Engineer: This site poses a mixed chemical problem: a binder has to cover leucine-rich helices while accommodating the charged and polar side chains among them. The target is the DNA circulation N-terminal domain-containing protein from Eikenella longinqua.

Target sequence: MLAASAEQAEQLAALLLSLYQDNPPDPEQLYRQLEQRHLLLQQPYLEGSAELADSVRTLAHTLQKQAQALINLRPPLVQKVVPSDSSLHLLAFRWYGDHSRQAELLRLNPDIVHPNFIARGTVLNAYAQ

Starting minibinder, 94 residues: DKETILVLLIRIIDLLIYAKLAVANGDYDEAREDLREIREAIREIGRLLREMRREADDEDDEIIEEAMELVEEIEEQLDEIDEEVEEEEEEDES

A model of the two together, with the target as the first chain:
Amino acid sequence: MLAASAEQAEQLAALLLSLYQDNPPDPEQLYRQLEQRHLLLQQPYLEGSAELADSVRTLAHTLQKQAQALINLRPPLVQKVVPSDSSLHLLAFRWYGDHSRQAELLRLNPDIVHPNFIARGTVLNAYAQ
Amino acid sequence: DKETILVLLIRIIDLLIYAKLAVANGDYDEAREDLREIREAIREIGRLLREMRREADDEDDEIIEEAMELVEEIEEQLDEIDEEVEEEEEEDES
Repeated sequence: MLAASAEQAEQLAALLLSLYQDNPPDPEQLYRQLEQRHLLLQQPYLEGSAELADSVRTLAHTLQKQAQALINLRPPLVQKVVPSDSSLHLLAFRWYGDHSRQAELLRLNPDIVHPNFIARGTVLNAYAQ
Repeated sequence: DKETILVLLIRIIDLLIYAKLAVANGDYDEAREDLREIREAIREIGRLLREMRREADDEDDEIIEEAMELVEEIEEQLDEIDEEVEEEEEEDES
């Protein structure tokens, strides 16, 4: 069991690296990549017979519905106002109880120059939970 | 987790593109291998969804059940695609 789990983790890591290079994955980026692949499946050059092409389009649509259901499971993205001068590390703990989520906040707010000093009143994109 | 499932869905779509190209080129053995890999990936998605359901609250449970029903639809649609690939091969041989 541990060997099978380790092998699955290695395969997923390789897939994630190939999709995102050096960026950590997030569900919105994954969903956008799914949408791009869905559009590729609609292109005429990828069509075989009319019956096969229709079946492939139906499967691609079902896969997109699956992805959307999973996206709907994540907390919504909201805007949060920094209540007092702080850092991303402290804001992550304040909002989520988890200092390590400061990396998530930085990824969601790429314009941040000084992650150790975030002024009161700054509006940040953040997951509600 | 759901991010793992999204990655698997991307792999399924890539394999589907490769299978479609293989059929267009008359390489039916490659197409069937690609479809087999898709079926393995969808089975893993089903396993992950069942794992997520054990920890879900009431709101998430309904969404996860919808996702599990979609796994069954995908498997049925793969069965139809398997049949259509065989029909394409038979037509090329006649």

How do the two meet?

Analyst: All structures and outcomes here are computed, with no experiment behind them. The binder's first helix lays leucines and isoleucines against target Leu30, Leu34, Leu41 and Leu63, and its Asp14 forms a salt bridge with target Arg37. Its third helix runs along the target from Leu73 to Ser49.

Engineer: What happens to the binder with glutamate in place of Lys2, valine in place of Ile13 and arginine in place of Leu49?

Analyst: The calculation disfavors this mutant. Originally, Lys2 rests on target Leu70, Ile13 meets target Leu34, Arg37, Leu41 and Leu63, and Leu49 only grazes the site. The mutant has no reliable placement, so its contacts are unknown, and no single mutation can be blamed.

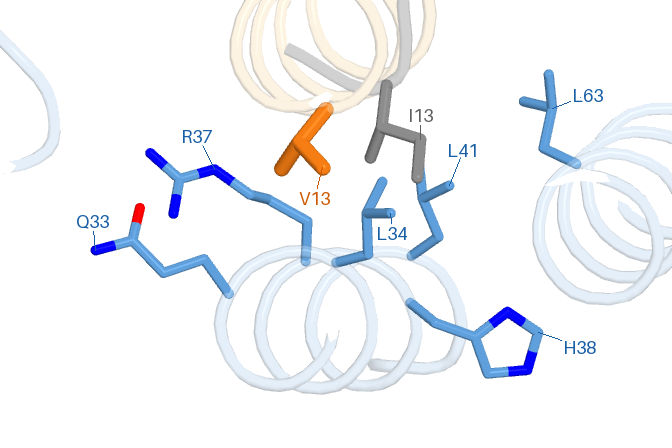
Valine in place of Ile13, overlaid on the earlier pose near target Leu34, Arg37, Leu41 and Leu63, with the old side chain gray, the new orange and target residues blue. Here and below, any dashes link polar atoms that lie close in one sampled model; the text counts only contacts that most of the models share.

Engineer: And valine in place of Glu88, on the third helix?

Analyst: It is neither favored nor disfavored, so the starting design remains the running best. Glutamate hydrogen-bonds to target Ser49, which valine scarcely reaches, suggesting that those bonds are dispensable here.

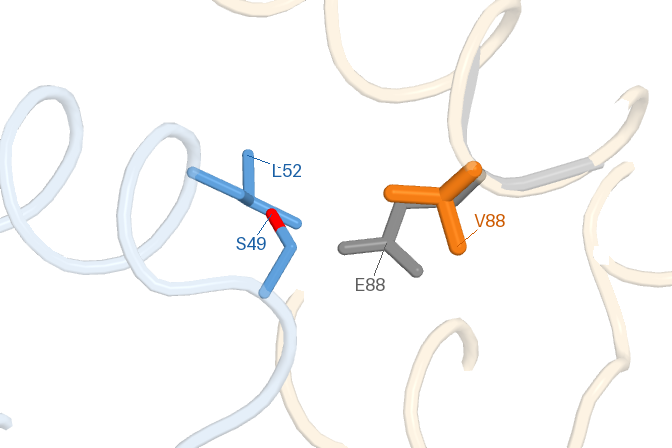
Valine in place of Glu88, beside target Ser49 and Leu52.

Engineer: What about valine in place of Glu84, a turn earlier?

Analyst: This one is favored and becomes the running best. Valine gives up a hydrogen bond to target Ser55 but still lies against target Glu51 and Leu52. Removing a negative charge beside a glutamate, while offering the leucine a nonpolar neighbor, may explain the gain.

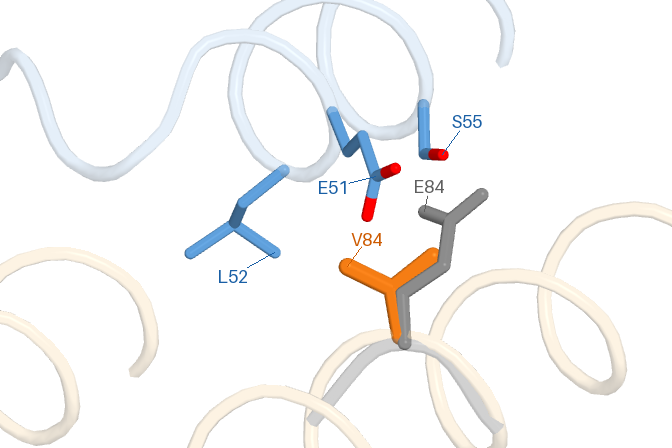
Valine in place of Glu84, with target Glu51, Leu52 and Ser55.

Engineer: How does serine in place of Ile74, midway along that helix, fare?

Analyst: The calculation favors it, and it is carried forward. Isoleucine sits against target Leu59, Thr62 and Leu63, which serine only brushes. Meanwhile, binder Ile13 trades target Leu34 for Ala60. A smaller side chain may let the helices settle differently, though the contacts give no clear explanation.

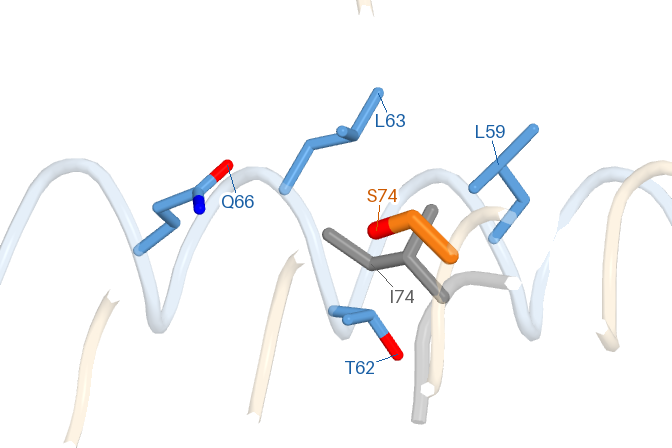
Serine in place of Ile74, facing target Leu59, Thr62 and Leu63.

Engineer: And lysine in place of Ala67, on the same helix?

Analyst: That is disfavored, so alanine stays. Its backbone hydrogen bond to target Gln66 gives way to lysine contacts with target Ala69 and Leu70. Despite gains elsewhere, binder Asp60 loses target Leu73, and binder Ile63 loses target Ala69 and Asn72. The long side chain may displace its neighbors.

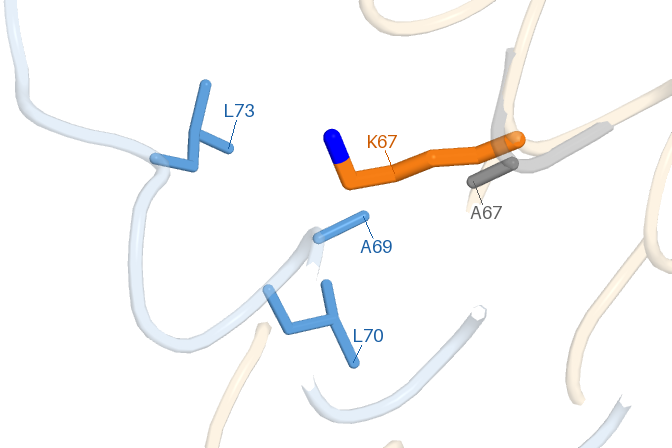
Lysine in place of Ala67, near target Ala69, Leu70 and Leu73.

Engineer: What does valine in place of Ile81 do?

Analyst: It is favored and joins the running best. One carbon smaller, this third-helix residue keeps target Ser55 and Val56 but releases target Leu59, which binder Leu78 now contacts. A compact nonpolar group seems to fit the space better.

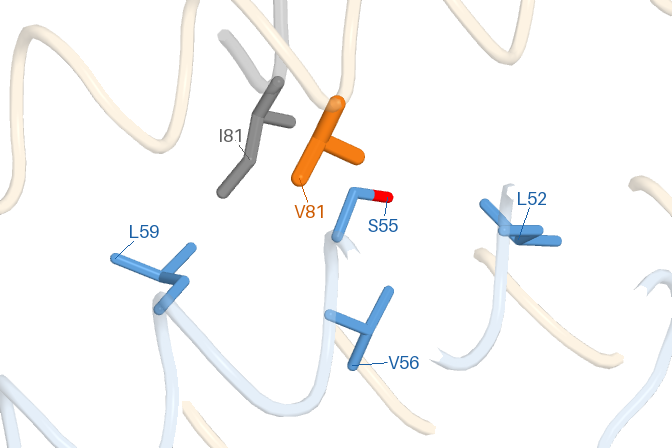
Valine in place of Ile81, with target Ser55, Val56 and Leu59.

Engineer: How about tyrosine in place of Glu88?

Analyst: The calculation strongly disfavors it. Tyrosine retains a hydrogen bond to target Ser49 and adds packing there and against target Leu52, so the contacts do not explain the drop. Since valine was tolerated earlier, the ring's bulk is one possible cause.

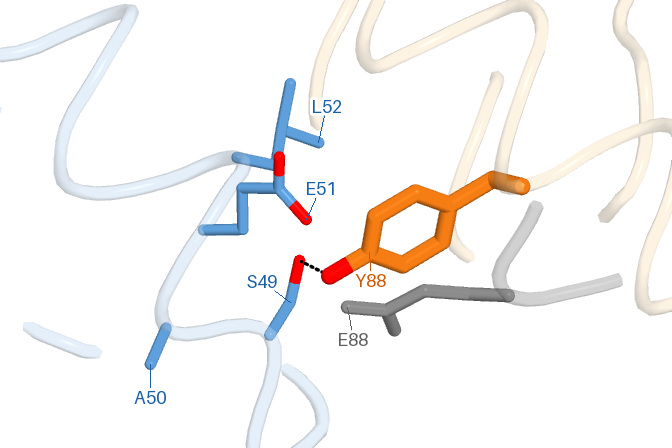
Tyrosine in place of Glu88, beside target Ser49 and Leu52.

Engineer: On the first helix, what of glutamine in place of Ile17?

Analyst: This mutant is disfavored and set aside. Both side chains touch target Leu41, but a polar amide is probably a poorer partner for leucine. Nearby, binder Ile13 loses target His38 and gains target Leu63.

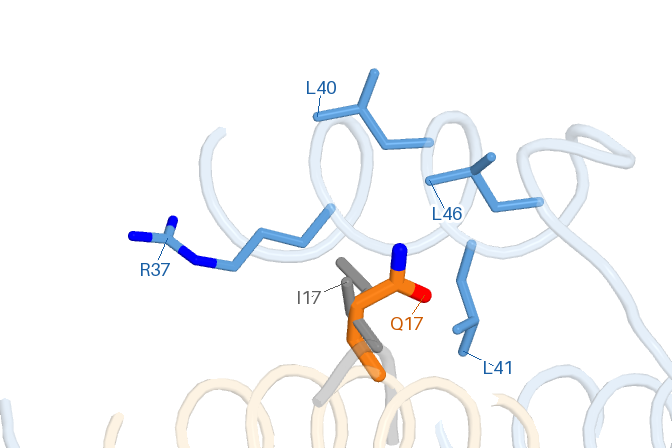
Glutamine in place of Ile17, near target Leu40 and Leu41.

Engineer: And arginine in place of the binder's Leu16?

Analyst: It is heavily disfavored. Leucine nestles among target Leu41, Val56 and Leu59, whereas the mutant yields no dependable pose. Burying a long, charged side chain in that oily patch would likely be costly.

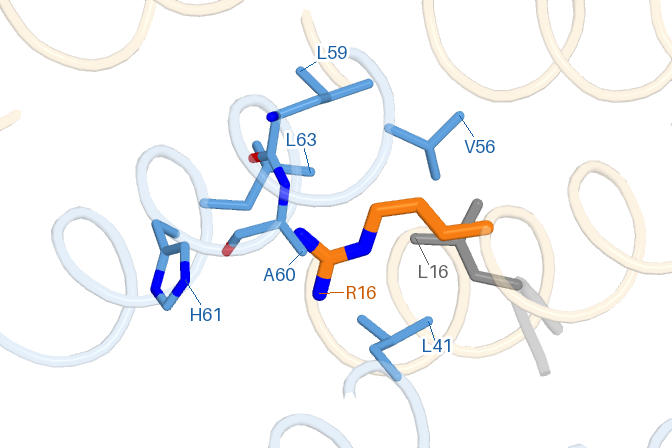
Arginine in place of binder Leu16, with target Leu41, Val56 and Leu59.

Engineer: What comes of phenylalanine in place of Ile13, arginine in place of Glu59 and serine in place of Glu73?

Analyst: The calculation favors the combination, and all three enter the running best. Phenylalanine keeps isoleucine's contacts with target Arg37, His38 and Leu41 and extends to target Leu34, Ala60 and Leu63. On the third helix, binder Arg59 replaces a salt bridge to target Arg74 with packing against it, despite their like charges, and hydrogen-bonds to the backbone of target Pro75. Binder position 73 is peripheral before and after. Fuller nonpolar packing by the ring is a plausible reason, but no mutant isolates it.

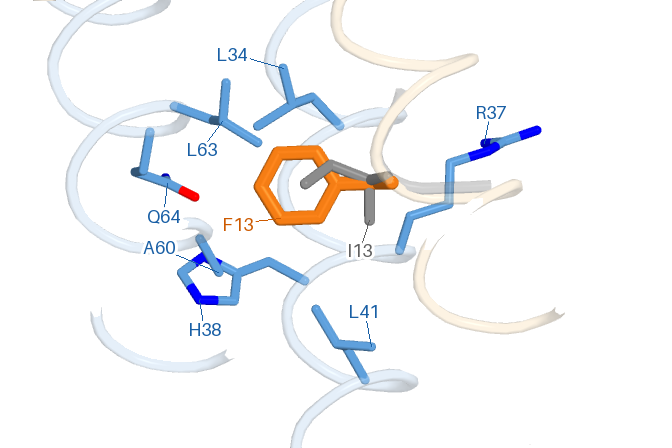
Phenylalanine in place of Ile13, among target Leu34, Arg37, His38, Leu41, Ala60 and Leu63.

Engineer: What about glutamate in place of Thr4, methionine in place of Leu6 and leucine in place of Glu88?

Analyst: Together they are disfavored, and none is kept. Binder position 4 has no lasting contact either way. Methionine holds target Leu30, Ala67 and Leu70 but exchanges target Pro27 for Tyr31. Binder Leu88 lies against target Ser49 and Leu52 without glutamate's hydrogen bond. Their separate effects are unresolved.

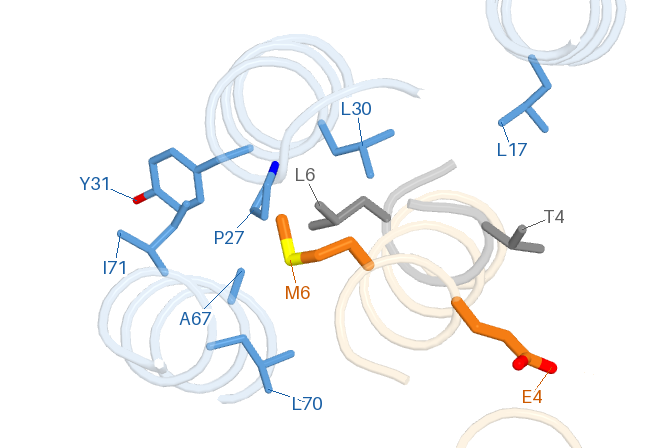
Methionine in place of Leu6 and glutamate in place of Thr4, with target Pro27, Leu30 and Tyr31.

Engineer: And aspartate in place of Glu33, leucine in place of Val85 and aspartate in place of Glu88?

Analyst: The calculation disfavors this set. Binder position 33, on the second helix, stays clear of the target, position 85 still skims target Leu52, and Asp88 maintains hydrogen bonding to target Ser49 while reaching target Gly48. Binder Lys20 gains a salt bridge to target Glu47 but loses packing against it and target Val56, and binder Leu78 loses target Leu59. That lost packing may outweigh the polar gains.

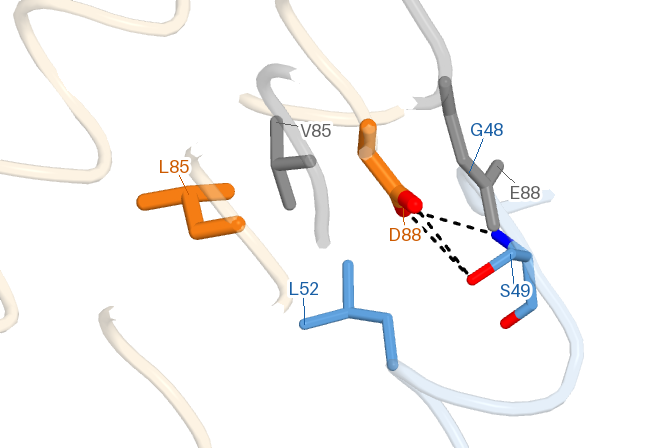
Aspartate in place of Glu88 and leucine in place of Val85, near target Gly48, Ser49 and Leu52.

Engineer: How does methionine in place of Glu40 compare?

Analyst: It comes out about level, leaving the running best unchanged. Neither side chain at this second-helix position engages the target consistently.

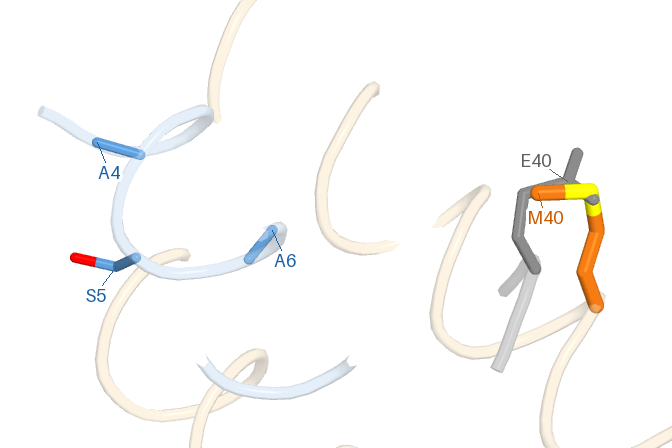
Methionine in place of Glu40, with target Ala4, Ser5 and Ala6.

Engineer: What happens with glutamine in place of Val81?

Analyst: It is strongly disfavored. Valine fits against target Ser55 and Val56, while the mutant cannot be placed with confidence. Glutamine is probably too long and polar for a spot where even isoleucine trails valine.

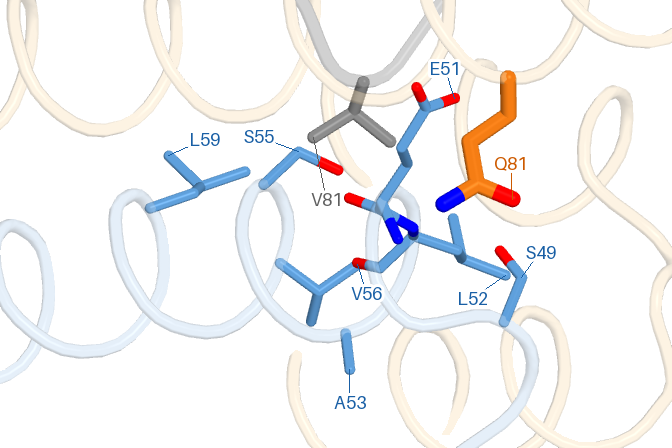
Glutamine in place of Val81, overlaid on the earlier pose near target Ser55 and Val56.

Engineer: And methionine in place of Glu3, isoleucine in place of Val7 and lysine in place of Val81?

Analyst: The calculation disfavors them by a wide margin. In the running best, Glu3 touches target Pro25, Pro27 and Leu30, and Val7 touches target Leu16 and Leu30. No trustworthy complex emerges for the mutant. Given the glutamine result, lysine in valine's small space is a likely cause, though the first-helix mutations may contribute.

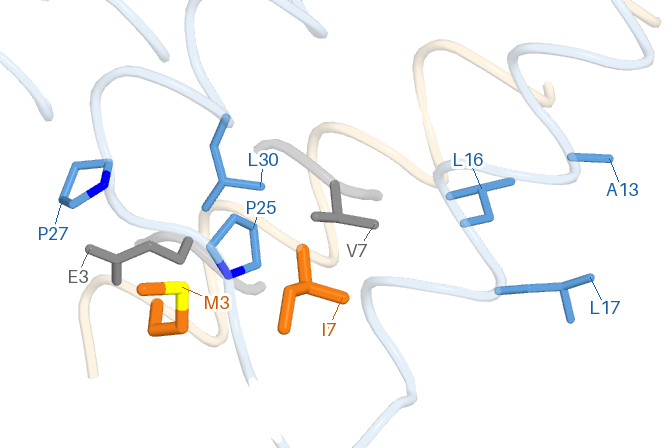
Methionine in place of Glu3 and isoleucine in place of Val7, with target Leu16, Pro25, Pro27 and Leu30.

Engineer: What about phenylalanine in place of Glu37, on the second helix?

Analyst: The calculation has no real preference, so glutamate stays. Neither residue holds a persistent target contact, and a new one between binder Ile17 and target Leu40 brings no evident benefit.

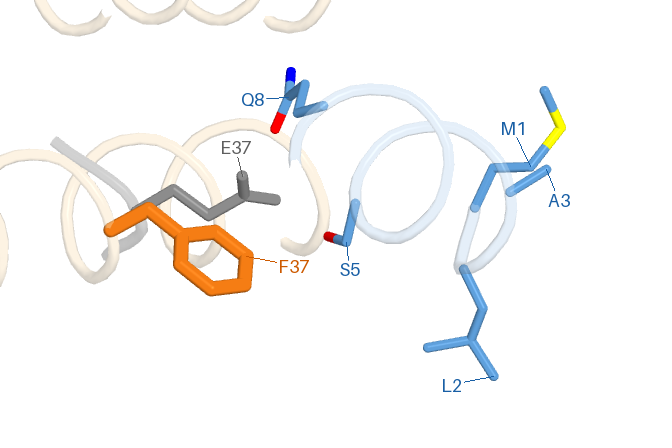
Phenylalanine in place of Glu37, with target Met1, Leu2 and Ala3.

Engineer: And glycine in place of Glu37?

Analyst: It too is neither favored nor disfavored, and is not adopted. Like glutamate, glycine makes no stable contact. With a large ring and no side chain faring alike, this position appears to matter little to the interface.

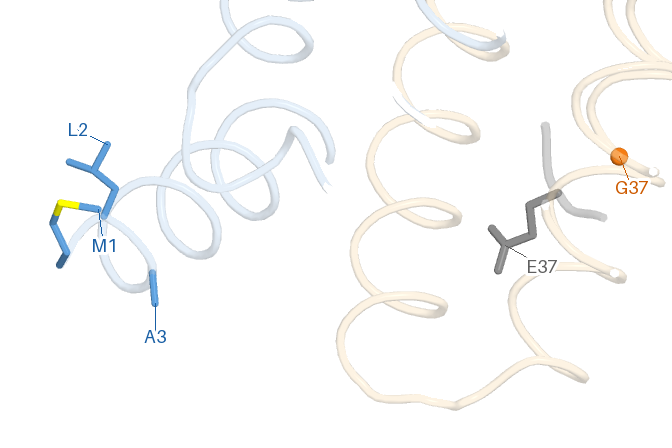
Glycine in place of Glu37, with target Met1, Leu2 and Ala3.

Engineer: Where does that leave the design?

Analyst: The overall best carries Phe13, Arg59, Ser73, Ser74, Val81 and Val84. The calculation strongly favors it over the start and models its interface with confidence.

Final sequence: DKETILVLLIRIFDLLIYAKLAVANGDYDEAREDLREIREAIREIGRLLREMRREADDRDDEIIEEAMELVESSEEQLDEVDEVVEEEEEEDES

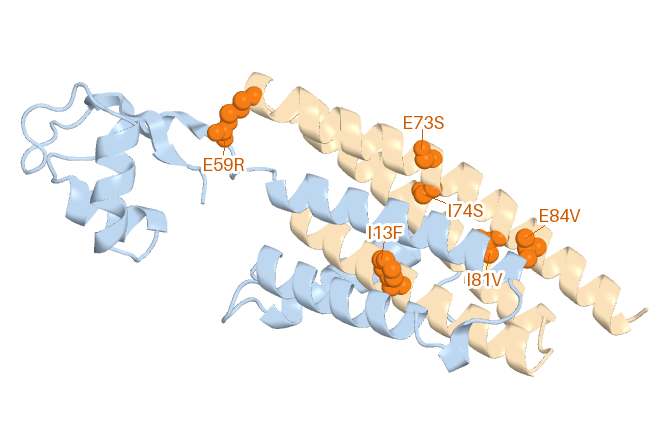
The whole final complex, with the target pale blue, the binder pale orange and side chains that differ from the start as orange spheres.

Engineer: What does this target want from a binder?

Analyst: The predictions favor a nonpolar face on the binder's first helix, built from Leu6, Leu9, Ile10, Phe13, Leu16 and Ile17, although phenylalanine's support comes only from a combined mutant. Alongside it, binder Asp14 pairs with target Arg37, and binder Lys20 hydrogen-bonds to the target backbone.

On the binder's third helix, Ile63, Leu70, Gln77 and Leu78 supply packing, and the predictions favor compact residues around them: alanine at 67, serine at 74 and valine at 81 and 84. Binder positions 37 and 40 appear tolerant. The calculation disfavors arginine at 16, glutamine at 17, lysine at 67, a long polar side chain at 81 and tyrosine at 88, even where such a mutation adds contacts.